# Substitutions in a minibinder directed at an Adlercreutzia flavodoxin domain

The target is a flavodoxin domain-containing protein from unclassified *Adlercreutzia*.

Target sequence: MGTIVIYSSNTGFTEQYALELSERLSCPCVSLKKLGKAELGAYDRIIFGGWVMGNAIMGLDKLRDIATPDAVFAVGCTPPFEEVVASIREQNKLADTPLFYLEGGLRLDKLGLPQRMILKAVKKSTAKKSDRDRQGDFMVEMLGTSFDHSDKAQLEPLAEYAGTWN

Starting binder sequence: MSEEEREAIRLFNIYVGGYLPYDDVSSRTVRRIFRRFERALEEAKKEGKSPFEVLLDFILKNMTLD

Predicted complex (target, then binder):
Amino acid sequence: MGTIVIYSSNTGFTEQYALELSERLSCPCVSLKKLGKAELGAYDRIIFGGWVMGNAIMGLDKLRDIATPDAVFAVGCTPPFEEVVASIREQNKLADTPLFYLEGGLRLDKLGLPQRMILKAVKKSTAKKSDRDRQGDFMVEMLGTSFDHSDKAQLEPLAEYAGTWN
Amino acid sequence: MSEEEREAIRLFNIYVGGYLPYDDVSSRTVRRIFRRFERALEEAKKEGKSPFEVLLDFILKNMTLD
């Protein structure tokens, strides 16, 4: 009877959070691609963490084919603006499943050239708008560079929630 | 469909397609994101926005990160 942390990571931010969380909870941590289906039967609680694309949490649909997570964390590059977190909750149909949004970053050197060029176009187009919201302001400031806004302190609410499972 | 719409869809597929080799990016999740983009294109016709503007706004609001 115990907890397992399962994660799907692209450029490392999600993995970094998953490893830190598992250390705090003194529980195993496994990447989704290495997860054995029979392995899950040993655990009472599942925490899943994935990176965000199109407001979808990558890997969550694959995990749901074999298990239901008890808590989910999502790693994205923006601050936890309420409208962003709400969209992620809705798009992933999380309903009563707790969602913890964790701020990661952007590693441009790990993206393909077409992605980098399109992101440059997004930055330029957004900079020309006179009616930017706070997400647009963030993107104008930060796109075009690599940045790391991760902070282990952001895990505290999730670690506290998982602590109630005793 | 207009030539501008076809170009916007092509660019969307180039952007998302760069992530297809990465772990745990499933075709059903990508199709779900694409249908949201299609809906945004349909709504933009009512507002007179160009398909390229719709693409860039969609990517802005739906950033892909780790």

All structures and outcomes described here are computed predictions, and none has been measured.

## T29R+L56M+L60Y

Binder T29 touches target M58 and hydrogen-bonds to D61, while binder L56 rests on target A121 and V122, and binder L60 on target V122, T126 and M139. The design is far inferior by the score. No reliable complex emerges; the longer or bulkier side chains may crowd the interface, but their effects cannot be separated.

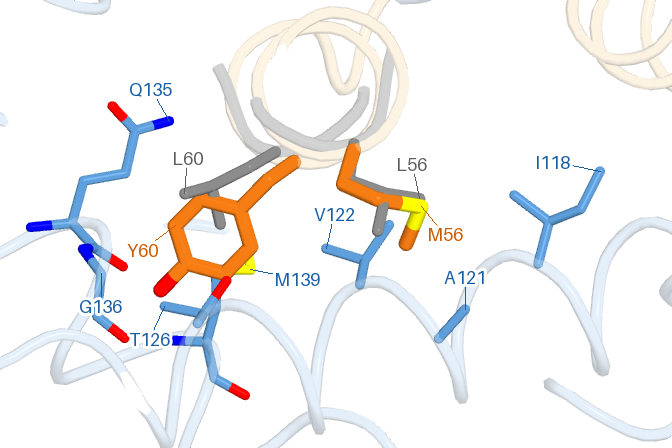
L60Y and L56M, overlaid on the parent's pose near target A121, V122 and M139, with old side chains gray, new ones orange and target residues blue. These views use one predicted model apiece and draw its polar contacts as dashes; a bond that most other predictions lack is treated as absent in the text.

## R32S+L56A+L65I

Binder R32 grazes target Q91, L56 covers target A121 and V122, and L65 meets target L106 and makes a backbone hydrogen bond with V52. The modelled interaction gets weaker. A56 reaches only target V122, and I65 gains target L111 but loses the backbone bond. Either loss could contribute.

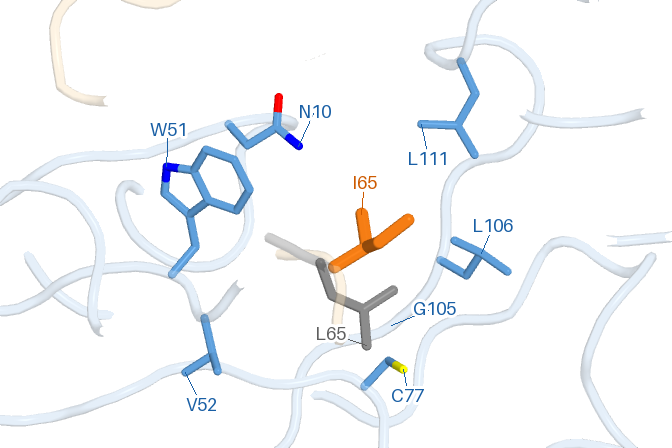
L65I beside target V52, L106 and L111.

## T29L+L60D+D66T

Alongside the contacts of T29 and L60, binder D66 hydrogen-bonds to target S9, T14 and the backbone of the loop between them. These substitutions are predicted to be strongly deleterious, and the binder has no dependable placement. Plausibly, removing polar partners while setting a charge against nonpolar surface mismatches the target.

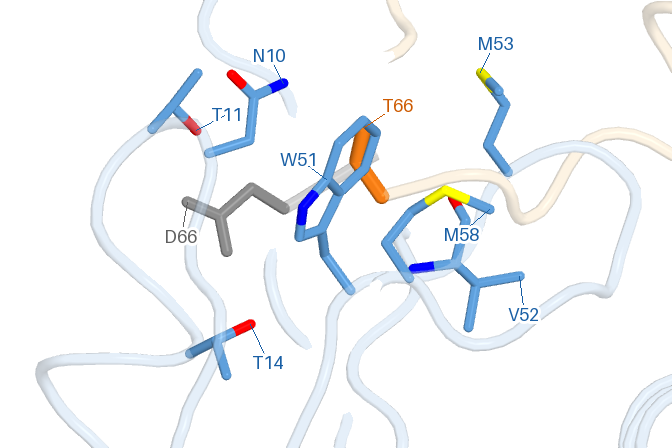
D66T, overlaid on the parent's pose near target N10, T11 and T14.

## L65F

Binder L65 lies against target L106 in the C-terminal loop. Phenylalanine here is predicted to be neutral. It keeps the backbone bond to target V52 and adds contact with C77 and L119, so a ring appears to fit without bringing a net benefit.

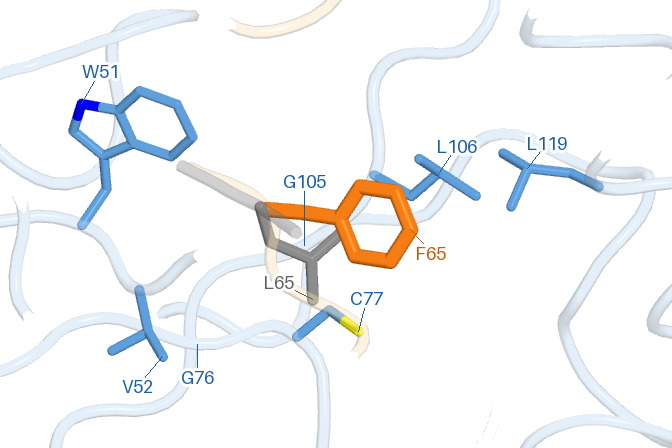
L65F among target C77, L106 and L119.

## L11I+Y15F+L65Y

Binder L11 brushes target I118, Y15 lies across target Q115, I118 and L119, and L65 adjoins target L106. The modelled interaction is essentially unchanged. I11 settles on target I118, F15 keeps its packing but loses a backbone bond to target Q115, and Y65 bonds to the backbone of target C77 instead of V52. Gains and losses may cancel.

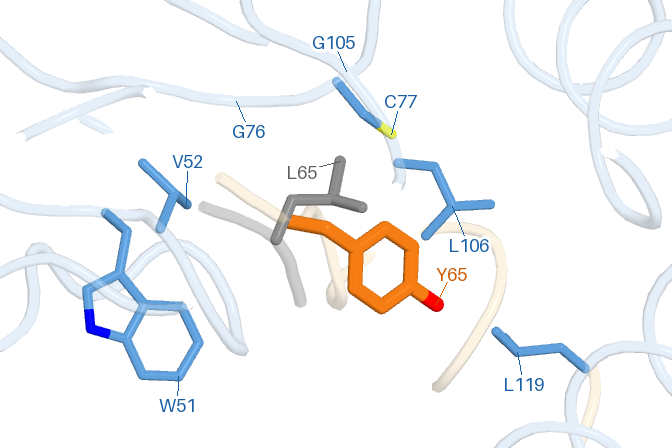
L65Y near target V52, C77 and L106.

## Y15F

Binder Y15, in the first helix, contacts target Q115, I118 and L119. Removing its hydroxyl is predicted to be neutral. The ring keeps those neighbors and the backbone still bonds to target Q115, suggesting that the hydroxyl contributes little.

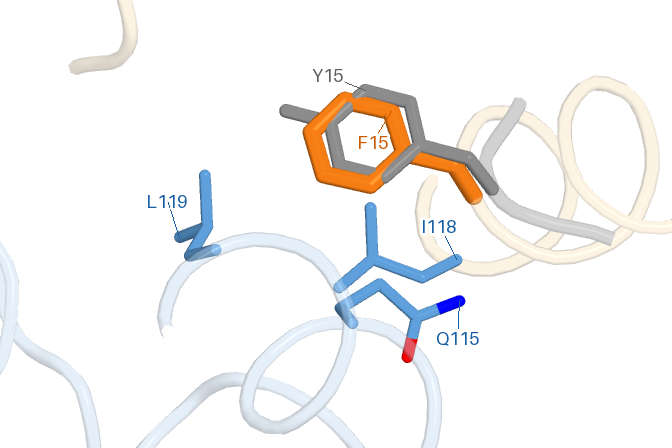
Y15F against target Q115, I118 and L119.

## T29N

Binder T29, in the second helix, pairs packing on target M58 with a hydrogen bond to D61. Asparagine is predicted to weaken binding. It contacts target A56 and D61 but leaves M58, and binder D24 and V25 also lose contacts. Threonine's small, partly nonpolar side chain probably suits this mixed surface better.

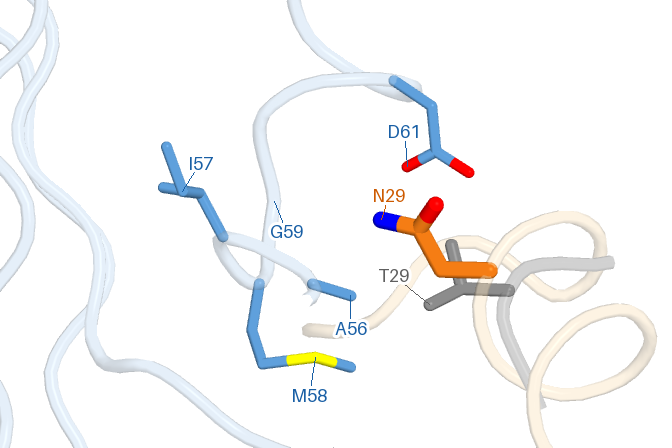
T29N near target A56, M58 and D61.

## D24E+L60M+K61R

Binder D24 bonds to target S8, G59 and K62; in the third helix, L60 rests on target V122, T126 and M139, and K61 forms a salt bridge with target D133. This design is superior by the score and becomes the parent sequence.

E24 keeps target S8 and reaches K33, giving up G59 and K62. M60 extends its packing to target Q135, and R61 retains the salt bridge while hydrogen-bonding to Q135. A closer fit around Q135 may explain the gain, although no substitution can be credited individually.

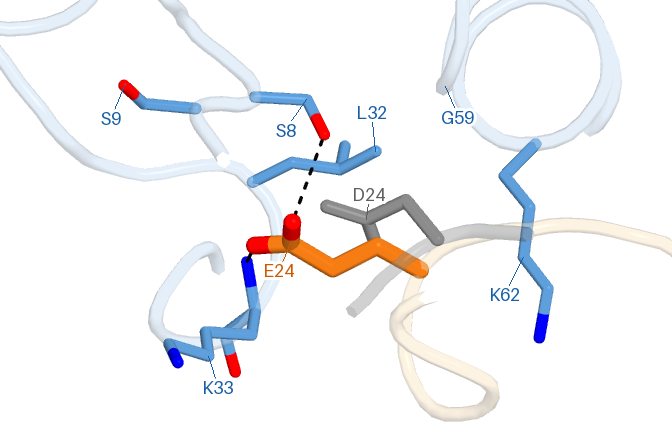
D24E near target S8, K33 and K62.

## R61L

Binder R61 engages target D133 and Q135. With leucine, the modelled interaction gets much weaker. Only the backbone bond to Q135 survives at this position, which suggests that a positive, hydrogen-bonding side chain is important opposite the acidic D133.

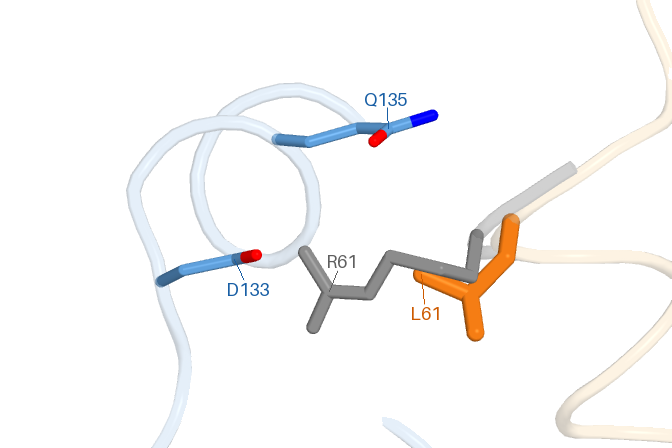
R61L beside target D133 and Q135.

## I59K

Binder I59, in the third helix, leans on target V122. Lysine is predicted to be strongly deleterious. The complex cannot be placed with confidence, probably because a charge is costly against this hydrophobic face of the target.

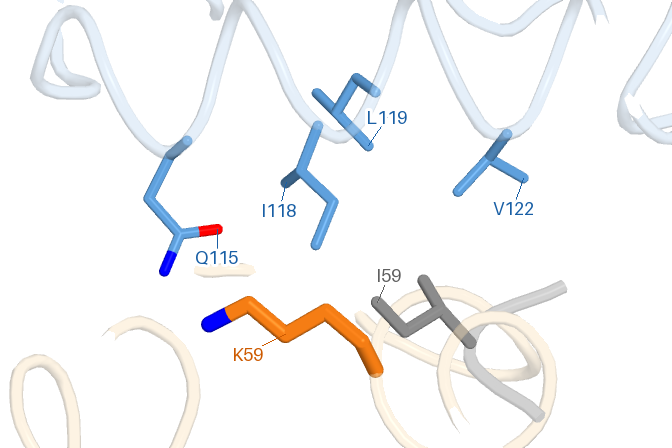
I59K near target I118, L119 and V122.

## L56A

Binder L56 spans target A121, V122 and S125. Alanine is predicted to weaken binding greatly. It touches only V122, and new contacts from binder L11, I14 and F52 do not compensate. A methyl group is apparently too small to cover this stretch of target helix.

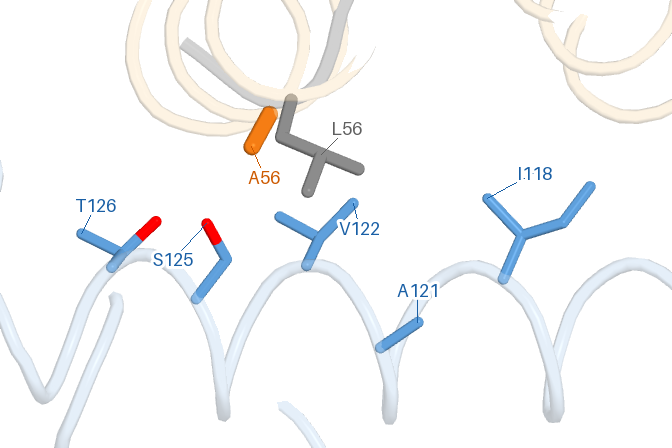
L56A opposite target A121, V122 and S125.

## V25N+E53L+L56A

Binder V25 touches target M58, E53 lies at the edge of contact with target K129, and L56 covers the target helix around V122. The design is far inferior to the parent sequence by the score, with no credible bound arrangement. L56A is costly even alone, so little can be inferred about its companions.

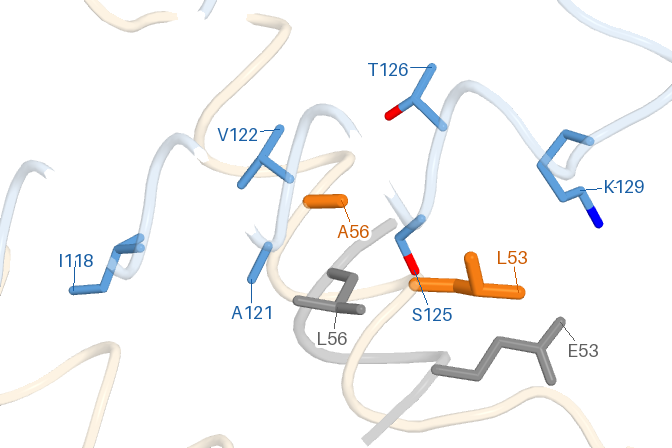
L56A and E53L near target V122, S125 and K129.

## Y15M+Y19F+E53W

Binder Y15 lies on target Q115, I118 and L119, Y19 on target W51, M53 and L111, and E53 close to target K129. The modelled interaction gets much weaker. The binder shifts: M15 leaves target Q115, F19 moves from target W51 and M53 toward I118 and L119, and W53 meets target R132 and G136. The new seating seems poorer, but its cause is unresolved.

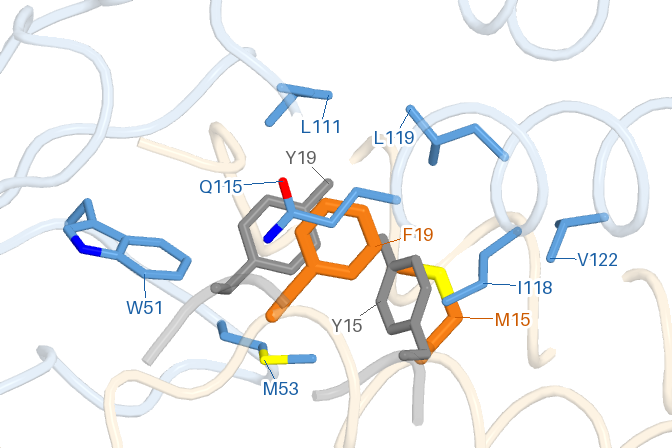
Y19F and Y15M near target W51, M53, Q115 and I118.

## D66E

In the current parent sequence, the terminal binder residue D66 contacts only target W51, lacking the hydrogen bonds it makes in the starting model. Glutamate is predicted to strengthen binding and is carried forward.

E66 hydrogen-bonds to target S9 and T14 and to the backbone from N10 through T14. The extra methylene probably lets the carboxylate sit more securely in this loop, whose hydroxyls and backbone amides are well suited to holding an anion.

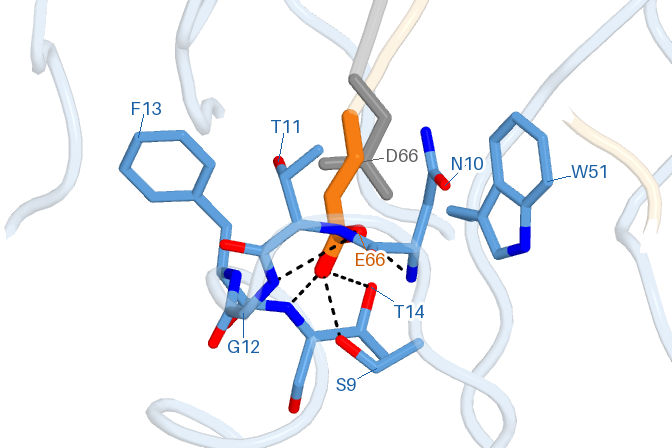
D66E at target S9 through T14 and W51.

## Y15F+Y19V+Y22D

Binder Y15 sits on the target helix around I118, Y19 touches target W51, M53, L111 and Q115, and Y22 skims target K62. Together the substitutions are predicted to be neutral. F15 keeps its packing, V19 retains only target M53, and D22 has no persistent partner. The contacts do not explain why so much lost packing is tolerated.

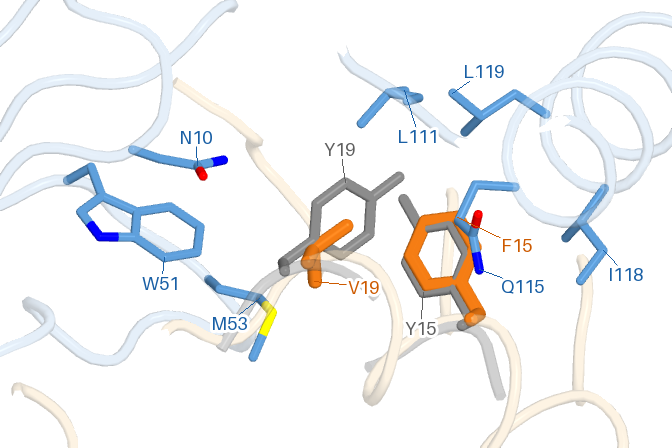
Y19V and Y15F near target W51, M53 and I118.

## T64N

Binder T64 makes only glancing contact with target V52, M53 and C77. The asparagine design is inferior by the score. N64 hydrogen-bonds to target Y101 and the backbone of C77 and T78, but binder E66 loses packing on target G12 and T14. The new bonds may pull the tail from its preferred position.

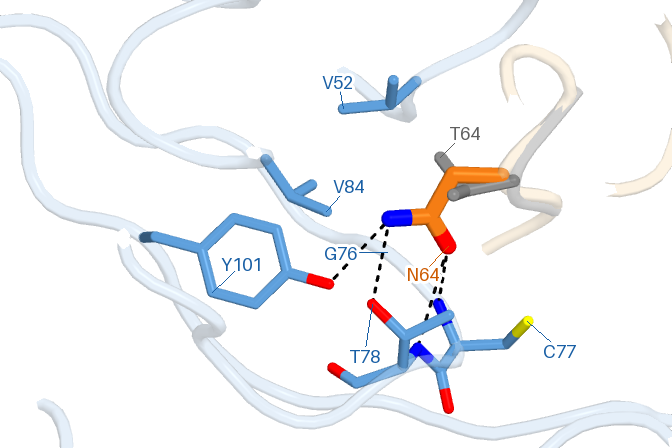
T64N near target C77, T78 and Y101.

## V25E

Binder V25, in the loop before the second helix, contacts target M58. Glutamate leaves the modelled interaction about the same. E25 lies against target K62 but also near D65, so attraction and repulsion may offset each other.

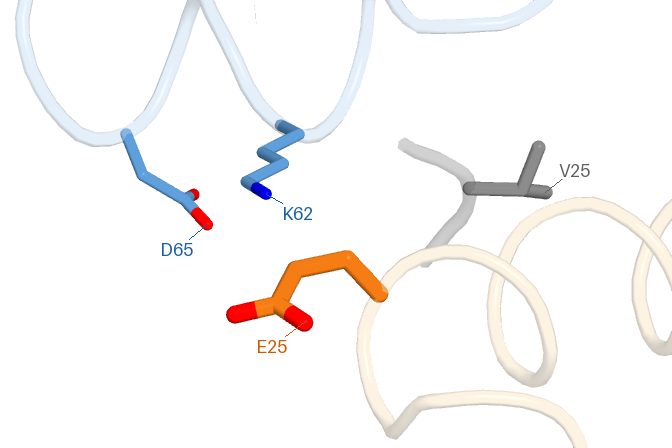
V25E near target K62 and D65, with the parent overlaid on the new pose.

## Y15L+R36I+E66K

Binder Y15 covers target I118 and L119, R36 touches target Q91 and bonds to the G54 backbone, and E66 occupies the target loop following S9. The combination is predicted to be strongly deleterious and yields no trustworthy pose. Reversing the charge in an anion-holding loop is a likely cause, though it is not tested alone.

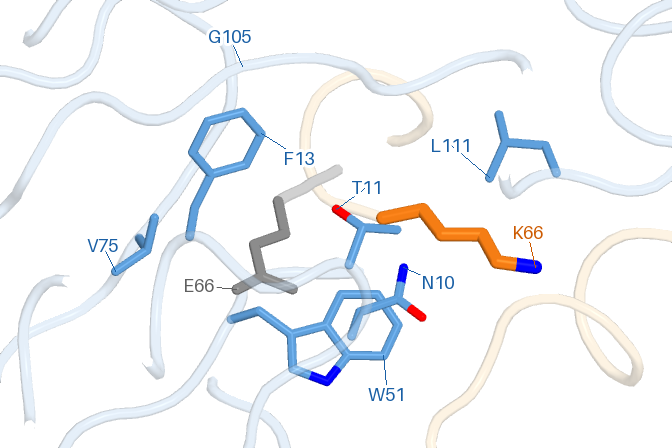
E66K, overlaid on the parent's pose near target N10, T11 and F13.

## Y19K+L20F+L56I

Binder Y19 contacts target W51, M53, L111 and Q115, L20 touches target M53, and L56 spans target A121, V122 and S125. The design is predicted to weaken binding. K19 makes only marginal contact, F20 adds target W51, and I56 keeps leucine's partners. Since valine at 19 is tolerated in another combination, the charge may matter more than the missing ring, but the substitutions are confounded.

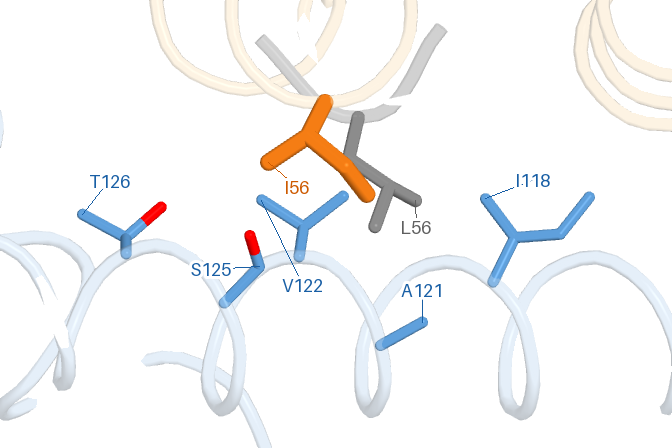
L56I opposite target A121, V122 and S125.

## The resulting sequence and the target's preferences

The best design carries D24E+L60M+K61R+D66E. It is superior to the start by the score, and its interface is predicted with confidence.

Final binder sequence: MSEEEREAIRLFNIYVGGYLPYDEVSSRTVRRIFRRFERALEEAKKEGKSPFEVLLDFIMRNMTLE

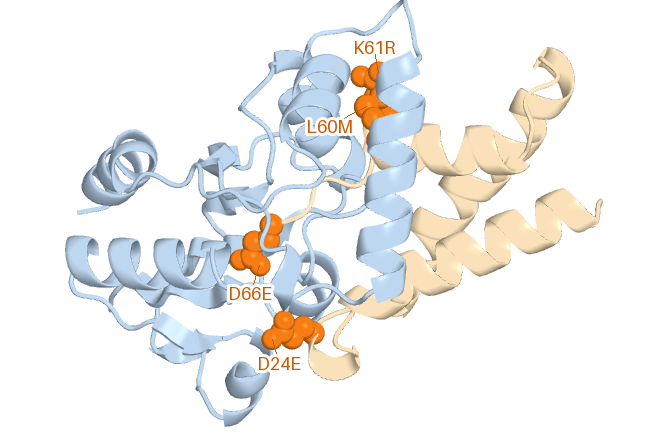
The final complex, with the target pale blue, the binder pale orange and side chains differing from the start as orange spheres.

The predictions favor hydrophobic coverage of the target helix around I118 to V122: a leucine-sized side chain at binder 56, a nonpolar one at 59, and methionine or leucine at 60. Tyrosine and phenylalanine serve equally at binder 15. Around this patch they favor specific polar partners, namely glutamate at binder 66 for the target S9 to T14 loop, arginine at 61 for target D133 and Q135, and threonine at 29 for target M58 and D61. Glutamate at binder 24 is supported only as part of a combination.

Binder 65 accepts aromatic rings and binder 25 accepts glutamate, without predicted gain. The clearest substitutions to avoid are alanine at 56, lysine at 59 and leucine at 61, followed by asparagine at 29 or 64. Lysine at 19 or 66 is also suspect, on the weaker evidence of combined changes.